User: This minibinder covers a face of beta strands and nearby loops on an Ig-like domain-containing protein from Rhodococcus. What holds it there?

Target: MPATAAVVPTEVNLSAASVRNAVTIKIDNTSSNWIQCTWVANRDTAPAYTYAGYMNIQPKSVGTNDREIADGNYNVMWKCAIAEGELGPQGQWGTPGMACPSTHEEYPFEVGARATGSTGSVSFGFGS

Starting binder: MKITLSKEDLERILESGSSAPPIIFDVTDYILFKLQEKNGKPLSEQTQEKISRAIEEFAQSLAEAMDESEDGSVSPEELAKLIKKFKEKLD

In silico complex, binder last:
Amino acid sequence: MPATAAVVPTEVNLSAASVRNAVTIKIDNTSSNWIQCTWVANRDTAPAYTYAGYMNIQPKSVGTNDREIADGNYNVMWKCAIAEGELGPQGQWGTPGMACPSTHEEYPFEVGARATGSTGSVSFGFGS
Amino acid sequence: MKITLSKEDLERILESGSSAPPIIFDVTDYILFKLQEKNGKPLSEQTQEKISRAIEEFAQSLAEAMDESEDGSVSPEELAKLIKKFKEKLD
């Protein structure tokens, strides 16, 4: 119920990238604010795995957390809030149920999908 | 750390979440909000690393506790124990 300043939703964005099980969670802060961020990646299928982290990110800066994450499909829930020394709600970015108001949808990503194994035979439809 | 969640607070947190992520966010948001309140500025790299590790350990411990329980939930008492361990890692 306290009023929060409107934020520009596209100024803070989370993404995830993996090379096999090595995952980098990245939050790109293009706003002019210091932000504190929490993220949780939860596996969609059994067995359940939960990974999480925290970042404090300077204005106009990128934060990253690196994790070894088990194979699977994940949805990342996250929230970043302006890090001020004053009491009360501040501007927020993030996903439903985490940020209020939310500015993003949960971030889906897959870990450990095999690059195709080498395939020695590939047929092209242009044989002579 | 002087941040305390009452039994009523714990029960409300548990009512709002039927899975681990909402609970993780509610607990960590409250604790981190109070830390932000005191500092308002970037924490040292060492402190950030400590916080990040503590959050992940809390998140994993909570998920494990929920998986091991008969109905996939945790009691307010178990949540309080996990929160105590989390706070100890921040001290």
């Amino acid at each position: 119920m306290p009023a929060t300043a409107a934020v520009v939703p596209t100024e803070v964005n989370l993404s995830a990238a993996s090379v096999r099980n090595a995952v980098t969670i990245k939050i790109d802060n293009t706003s002019s604010n210091w932000i504190q961020c929490t993220w949780v990646a939860n596996r969609d299928t059994a067995p359940a795995y939960t990974y999480a982290g925290y970042m404090n990110i300077q204005p106009k800066s990128v934060g990253t957390n690196d994790r070894e994450i088990a194979d699977g499909n994940y949805n990342v829930m996250w929230k970043c809030a302006i890090a001020e020394g004053e009491l009360g709600p501040q501007g927020q970015w993030g996903t439903p149920g985490m940020a209020c108001p939310s500015t993003h949808e949960e971030y889906p990503f897959e870990v450990g999908a095999r690059a195709t194994g080498s395939t020695g035979s590939v047929s092209f439809g242009f044989g002579s | 750390m002087k941040i305390t969640l009452s039994k009523e607070d714990l029960e409300r947190i548990l009512e709002s979440g039927s899975s681990a992520p909402p609970i993780i966010f509610d607990v960590t948001d409250y604790i981190l909000f109070k830390l932000q309140e005191k500092n308002g500025k970037p924490l040292s790299e060492q402190t950030q690393e400590k916080i990040s590790r503590a959050i992940e350990e809390f998140a994993q411990s909570l998920a494990e506790a929920m998986d091991e329980s008969e109905d996939g939930s945790v009691s307010p008492e178990e949540l309080a124990k996990l929160i105590k361990k989390f706070k100890e890692k921040l001290d």

Reply: Every structure and binding effect here is a model's prediction, with no experiment behind it. From binder helix 2, Phe25 rests among target Thr38, Val40 and Met77, while Asp29 pairs with target Lys79. Binder Leu32, Leu43, Ile51 and Ile55 surround target Tyr54, and helix 3 hydrogen-bonds to the target's strand backbone. Each mutant is built from and compared with the reference, the best design so far.

User: What does Ala63→Asp do in binder helix 3?

Reply: Predicted binding is about the same, so the reference stays. Alanine only grazes target Thr50, and aspartate remains similarly peripheral.

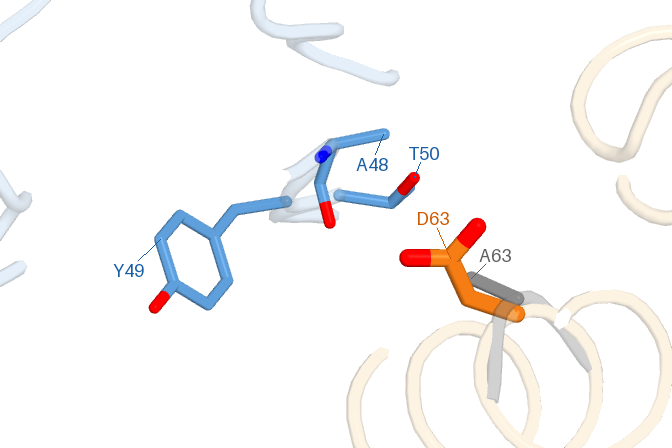
Ala63→Asp, with the old side chain gray, the new one orange, and target Ala48, Tyr49 and Thr50 blue. These views use one predicted model apiece and draw its polar contacts as dashes; the description keeps to bonds found in a majority of the models.

User: And Glu37→Phe in helix 2?

Reply: The mutant is predicted to bind comparably. Phenylalanine reaches target Trp34, Asn56 and Ala83, where glutamate had no steady partner, but lost helix 3 packing may offset that.

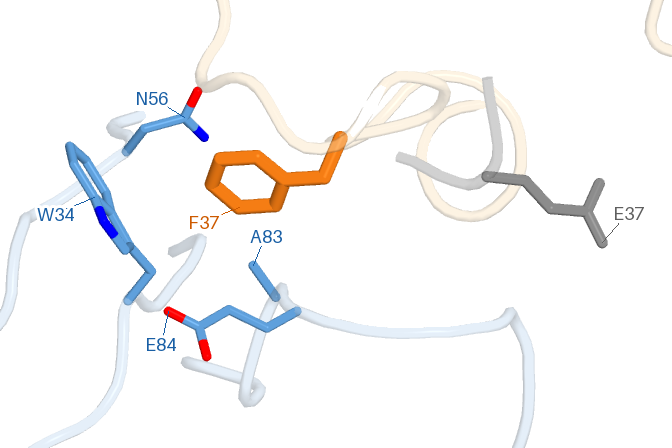
Glu37→Phe near target Trp34, Asn56 and Ala83, with the old binder laid onto the new pose.

User: What about Ser52→Tyr in helix 3?

Reply: It is predicted to bind far more weakly. Serine hydrogen-bonds to target Arg67 and the backbone of target Tyr54. The mutant cannot be placed reliably, perhaps because the ring does not fit there.

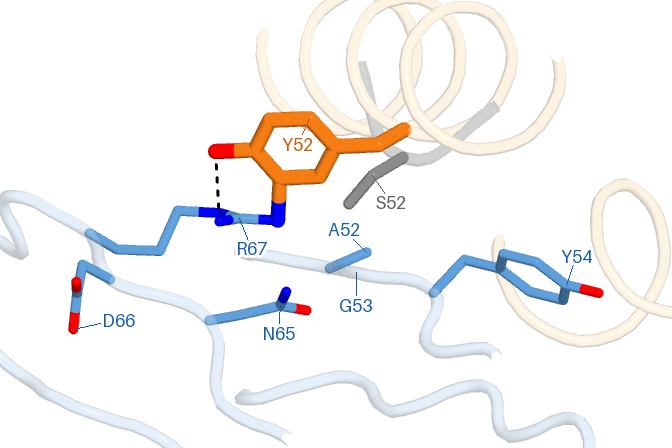
Ser52→Tyr beside target Tyr54, Asn65 and Arg67.

User: Does Ile24→Val in helix 2 matter?

Reply: Expected binding hardly moves. Both side chains touch target Val40, so isoleucine's extra carbon seems dispensable.

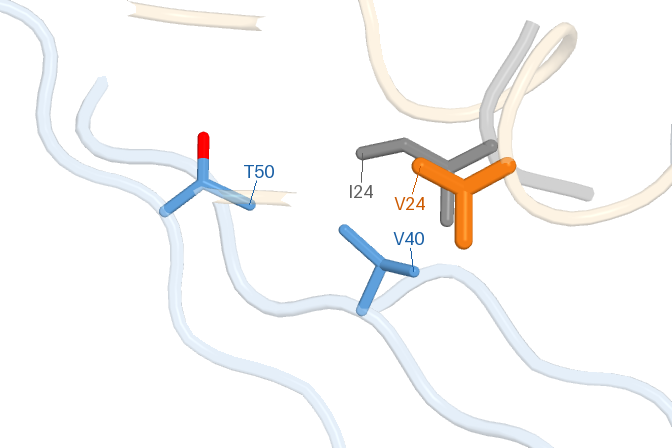
Ile24→Val with target Val40 and Thr50.

User: And Asp91→Asn, at the binder's C terminus?

Reply: Predicted affinity stays level. Neither residue engages the target steadily, though elsewhere binder Ser52 gains a hydrogen bond to target Asn65.

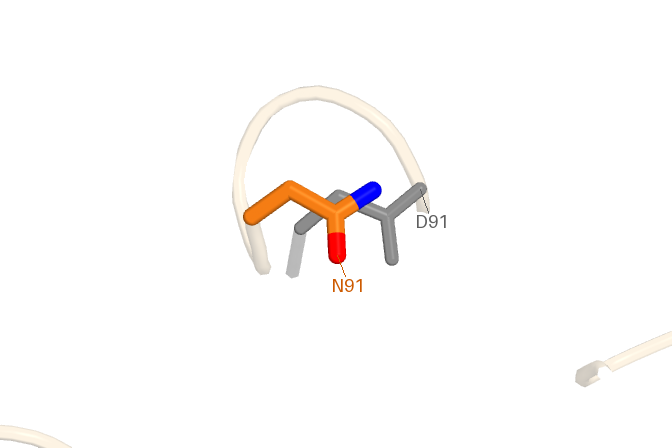
Asp91→Asn, with no target residue close enough to draw.

User: How does Glu56→Asp in helix 3 fare?

Reply: This mutant is predicted to bind more tightly and becomes the reference. Aspartate keeps the salt bridge to target Arg67 and the hydrogen bond to target Ala52's backbone. Binder Ser52 gains hydrogen bonds to target Asn65 and Arg67, while binder Gln60 loses its bond to target Thr50. The shorter acid may seat the helix better.

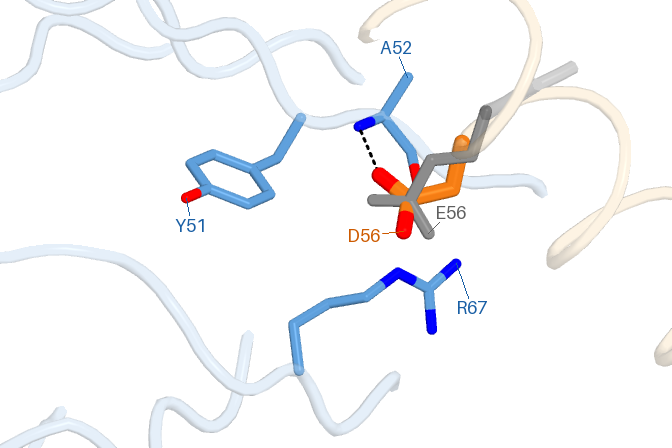
Glu56→Asp with target Tyr51, Ala52 and Arg67.

User: What about Pro21→Glu/Arg53→Gln, in helices 2 and 3?

Reply: The pair is predicted to bind more weakly and is dropped. Glutamate keeps proline's contacts with target Val40, Asn42 and Met77, adding a hydrogen bond to Asn42. Glutamine loses arginine's bond to target Asp66's backbone. Placing a charge against nonpolar residues may be costly, but neither mutation is isolated.

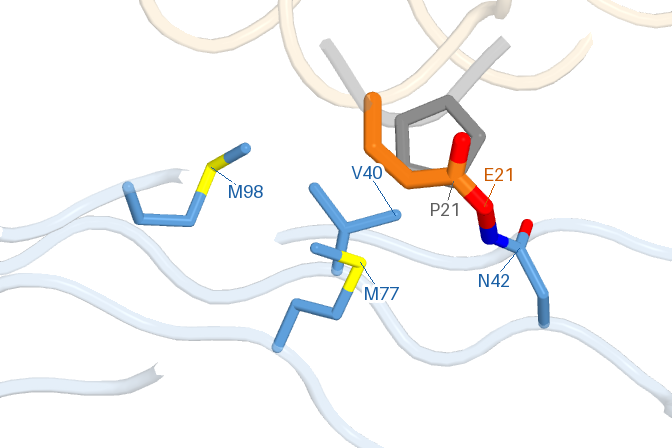
Pro21→Glu with target Val40, Asn42 and Met77.

User: And Gln36→Leu/Arg53→Phe, in the same helices?

Reply: No clear change in binding is predicted. Leucine trades a hydrogen bond for packing against the target's own Gln36. Phenylalanine gives up the bond to target Asp66 but leans on target Arg67 without arginine's like charge. These exchanges may cancel.

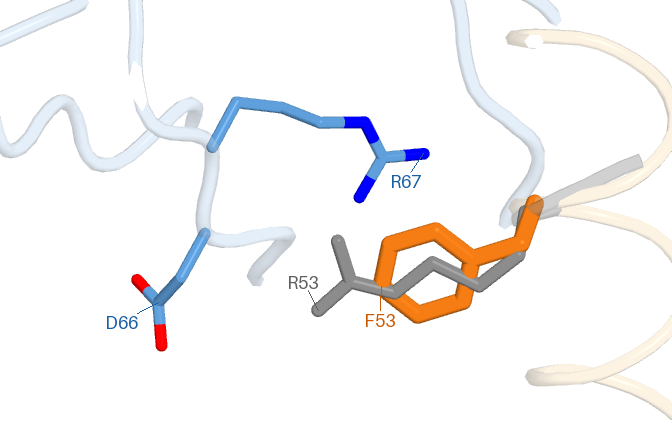
Arg53→Phe beside target Asp66 and Arg67.

User: What happens with Phe33→Tyr in helix 2?

Reply: Modelled binding is much the same. Contact with target Leu87 disappears, suggesting it contributes little.

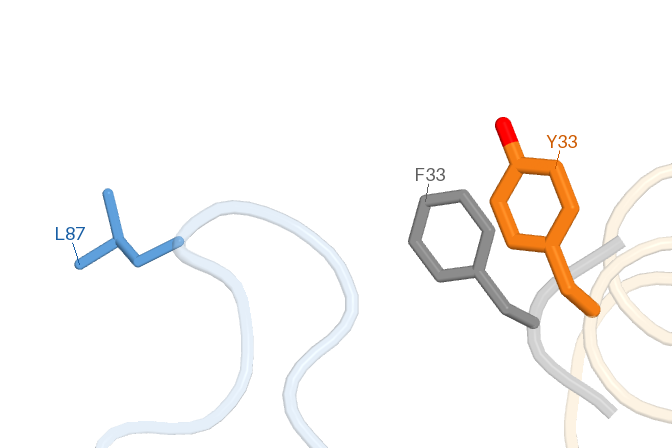
Phe33→Tyr near target Leu87.

User: And Asp56→Arg/Ala59→Phe in helix 3?

Reply: Far weaker binding is predicted, with no dependable arrangement of the complex. Arginine replaces the acid paired with target Arg67, probably creating repulsion. Phenylalanine might also crowd the target strand at Thr50 to Ala52, which alanine only brushes.

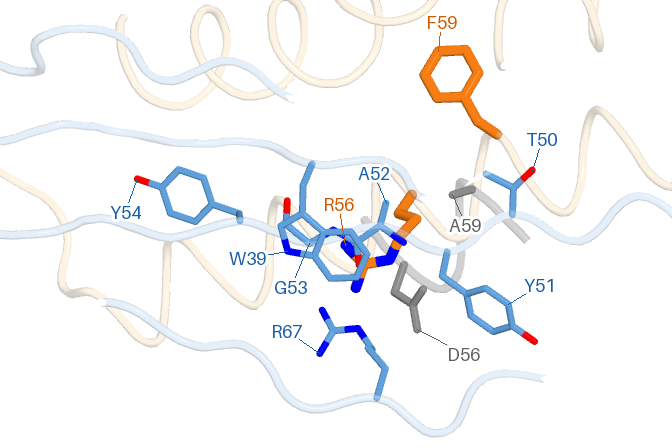
Asp56→Arg/Ala59→Phe laid onto the reference pose, near target Thr50, Tyr51, Ala52 and Arg67.

User: What does Lys41→Phe do, in the loop between helices 2 and 3?

Reply: It is predicted to bind more tightly, making this the new reference. Lysine had no steady partner, whereas phenylalanine nestles against target Trp34, Gln36, Asn56 and Ala83. Binder Leu43 also gains a backbone hydrogen bond to target Asn56. Covering this partly aromatic patch apparently outweighs packing lost by binder Phe33 and Gln48.

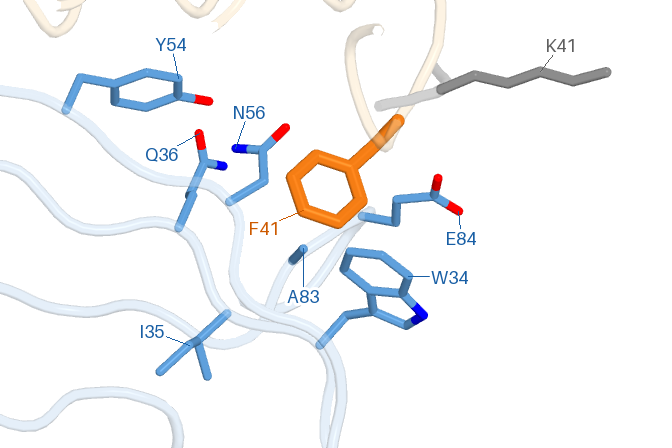
Lys41→Phe with target Trp34, Gln36, Asn56 and Ala83.

User: How about Phe25→Gln in helix 2?

Reply: The mutant is predicted to bind more weakly, so phenylalanine stays. Its ring touches target Thr38, Val40, Met77, Trp78 and Met98. Glutamine retains only Met98 of these and hydrogen-bonds to target Ala99's backbone, probably poor compensation for uncovering a largely nonpolar patch.

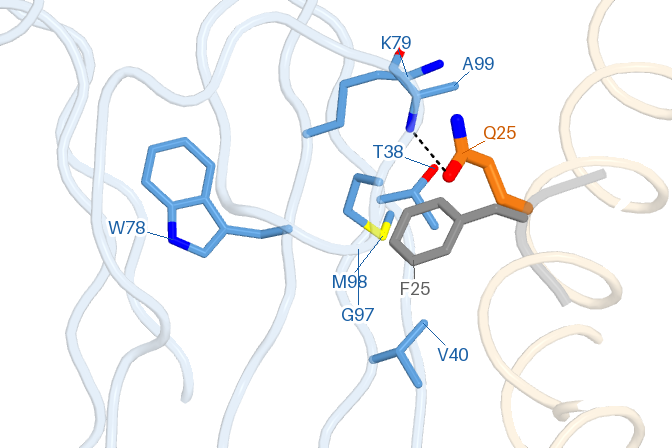
Phe25→Gln with target Thr38, Val40, Trp78, Met98 and Ala99.

User: And Phe41→Tyr/Leu43→Val in the loop?

Reply: Computed binding is about equal, leaving the reference in place. Tyrosine keeps target Gln36 and Ala83 but loses Trp34 and Asn56, and valine scarcely reaches target Tyr54. Although binder Gln48 regains contact with that tyrosine, the contacts do not fully explain this tolerance.

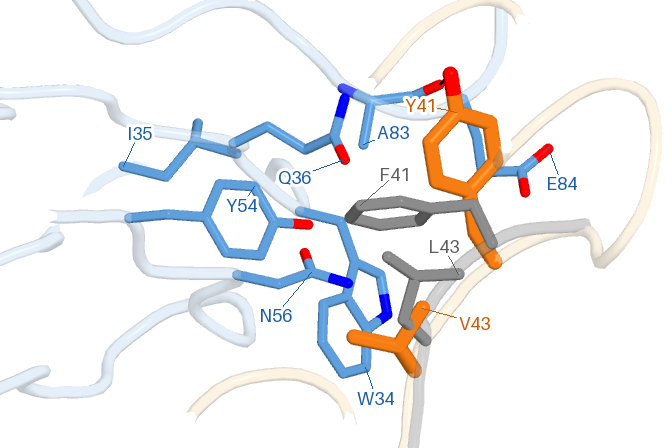
Phe41→Tyr/Leu43→Val near target Trp34, Tyr54, Asn56 and Ala83.

User: What about Gln48→Leu in helix 3?

Reply: It is predicted to bind about as tightly. Hydrogen bonds to target Asn56 vanish, but leucine lies against both that residue and target Tyr54, plausibly an even trade.

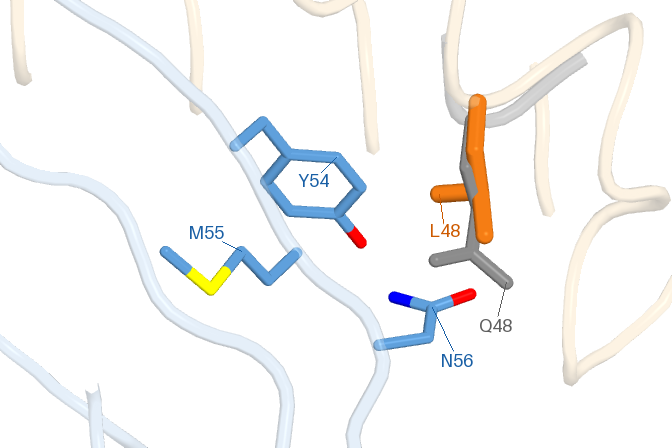
Gln48→Leu with target Tyr54, Met55 and Asn56.

User: And Asp56→Gln/Gln60→Met, further along that helix?

Reply: This pair is predicted to bind far more weakly. At binder position 56, the salt bridge to target Arg67 becomes a hydrogen bond, and the bond to target Ala52 goes. Methionine loses contact with target Tyr51, and binder Ile55 leaves target Tyr54. The missing charge is a likely cause, though methionine may contribute.

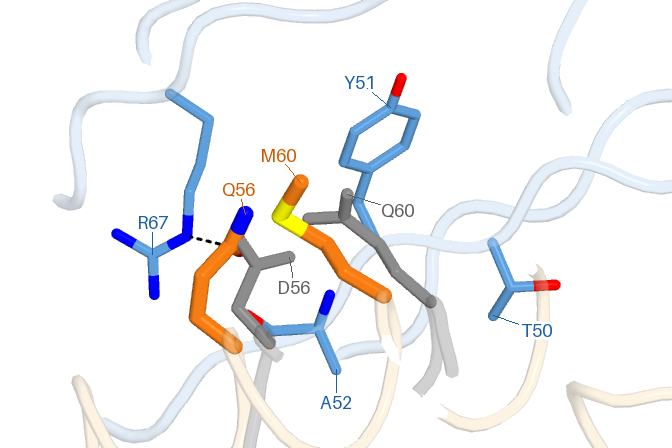
Asp56→Gln/Gln60→Met with target Thr50, Tyr51, Ala52 and Arg67.

User: What does Leu32→Ile/Ile51→Leu do, in helices 2 and 3?

Reply: Tighter binding is predicted, and this mutant becomes the reference. Both positions touch target Tyr54 before and after. Altered branching may fit its ring better, but the contacts do not show why, or which mutation matters.

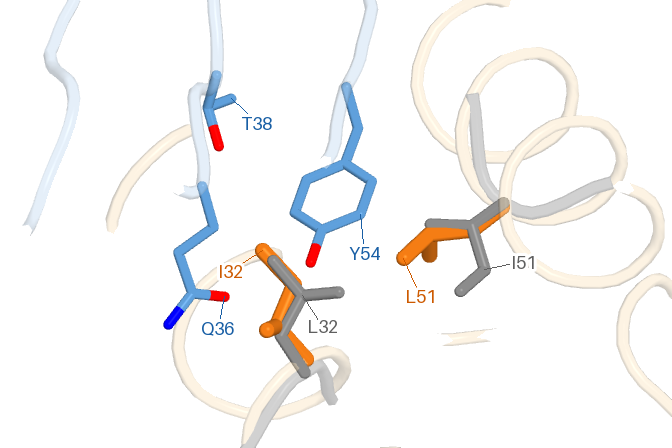
Leu32→Ile/Ile51→Leu with target Gln36, Thr38 and Tyr54.

User: Which design is best overall?

Reply: The one carrying Leu32→Ile/Lys41→Phe/Ile51→Leu/Glu56→Asp. It is predicted to bind far more tightly than the start, with a confidently modelled interface.

Final binder: MKITLSKEDLERILESGSSAPPIIFDVTDYIIFKLQEKNGFPLSEQTQEKLSRAIDEFAQSLAEAMDESEDGSVSPEELAKLIKKFKEKLD

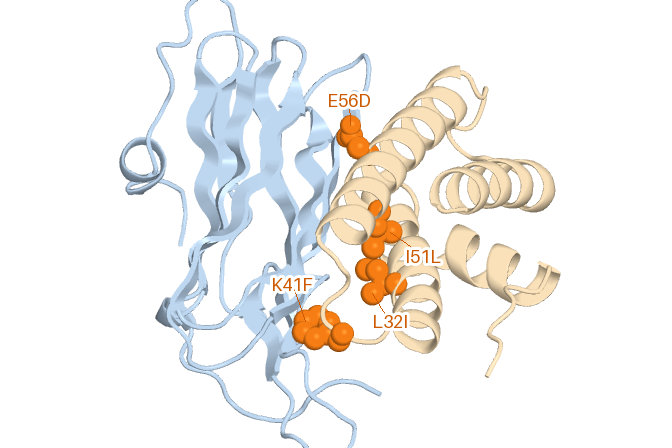
The final complex, with the target pale blue, the binder pale orange, and side chains that differ from the start as orange spheres.

User: So what does this target want from a binder?

Reply: The predictions favor nonpolar cover: binder Phe25 over target Val40 and Met77, an aromatic ring at binder position 41 near target Trp34 and Ala83, and binder Ile32, Leu51 and Ile55 around target Tyr54. Beside target Arg67, they favor a short acid at binder position 56 and a small hydrogen-bonding serine at 52. Binder Asp29 still pairs with target Lys79, though no mutant tests it.

They argue against bulk at binder position 52, a polar replacement at 25 and, judging from paired mutations, losing the acid at 56. The changes at peripheral binder positions 33, 63 and 91 make little predicted difference.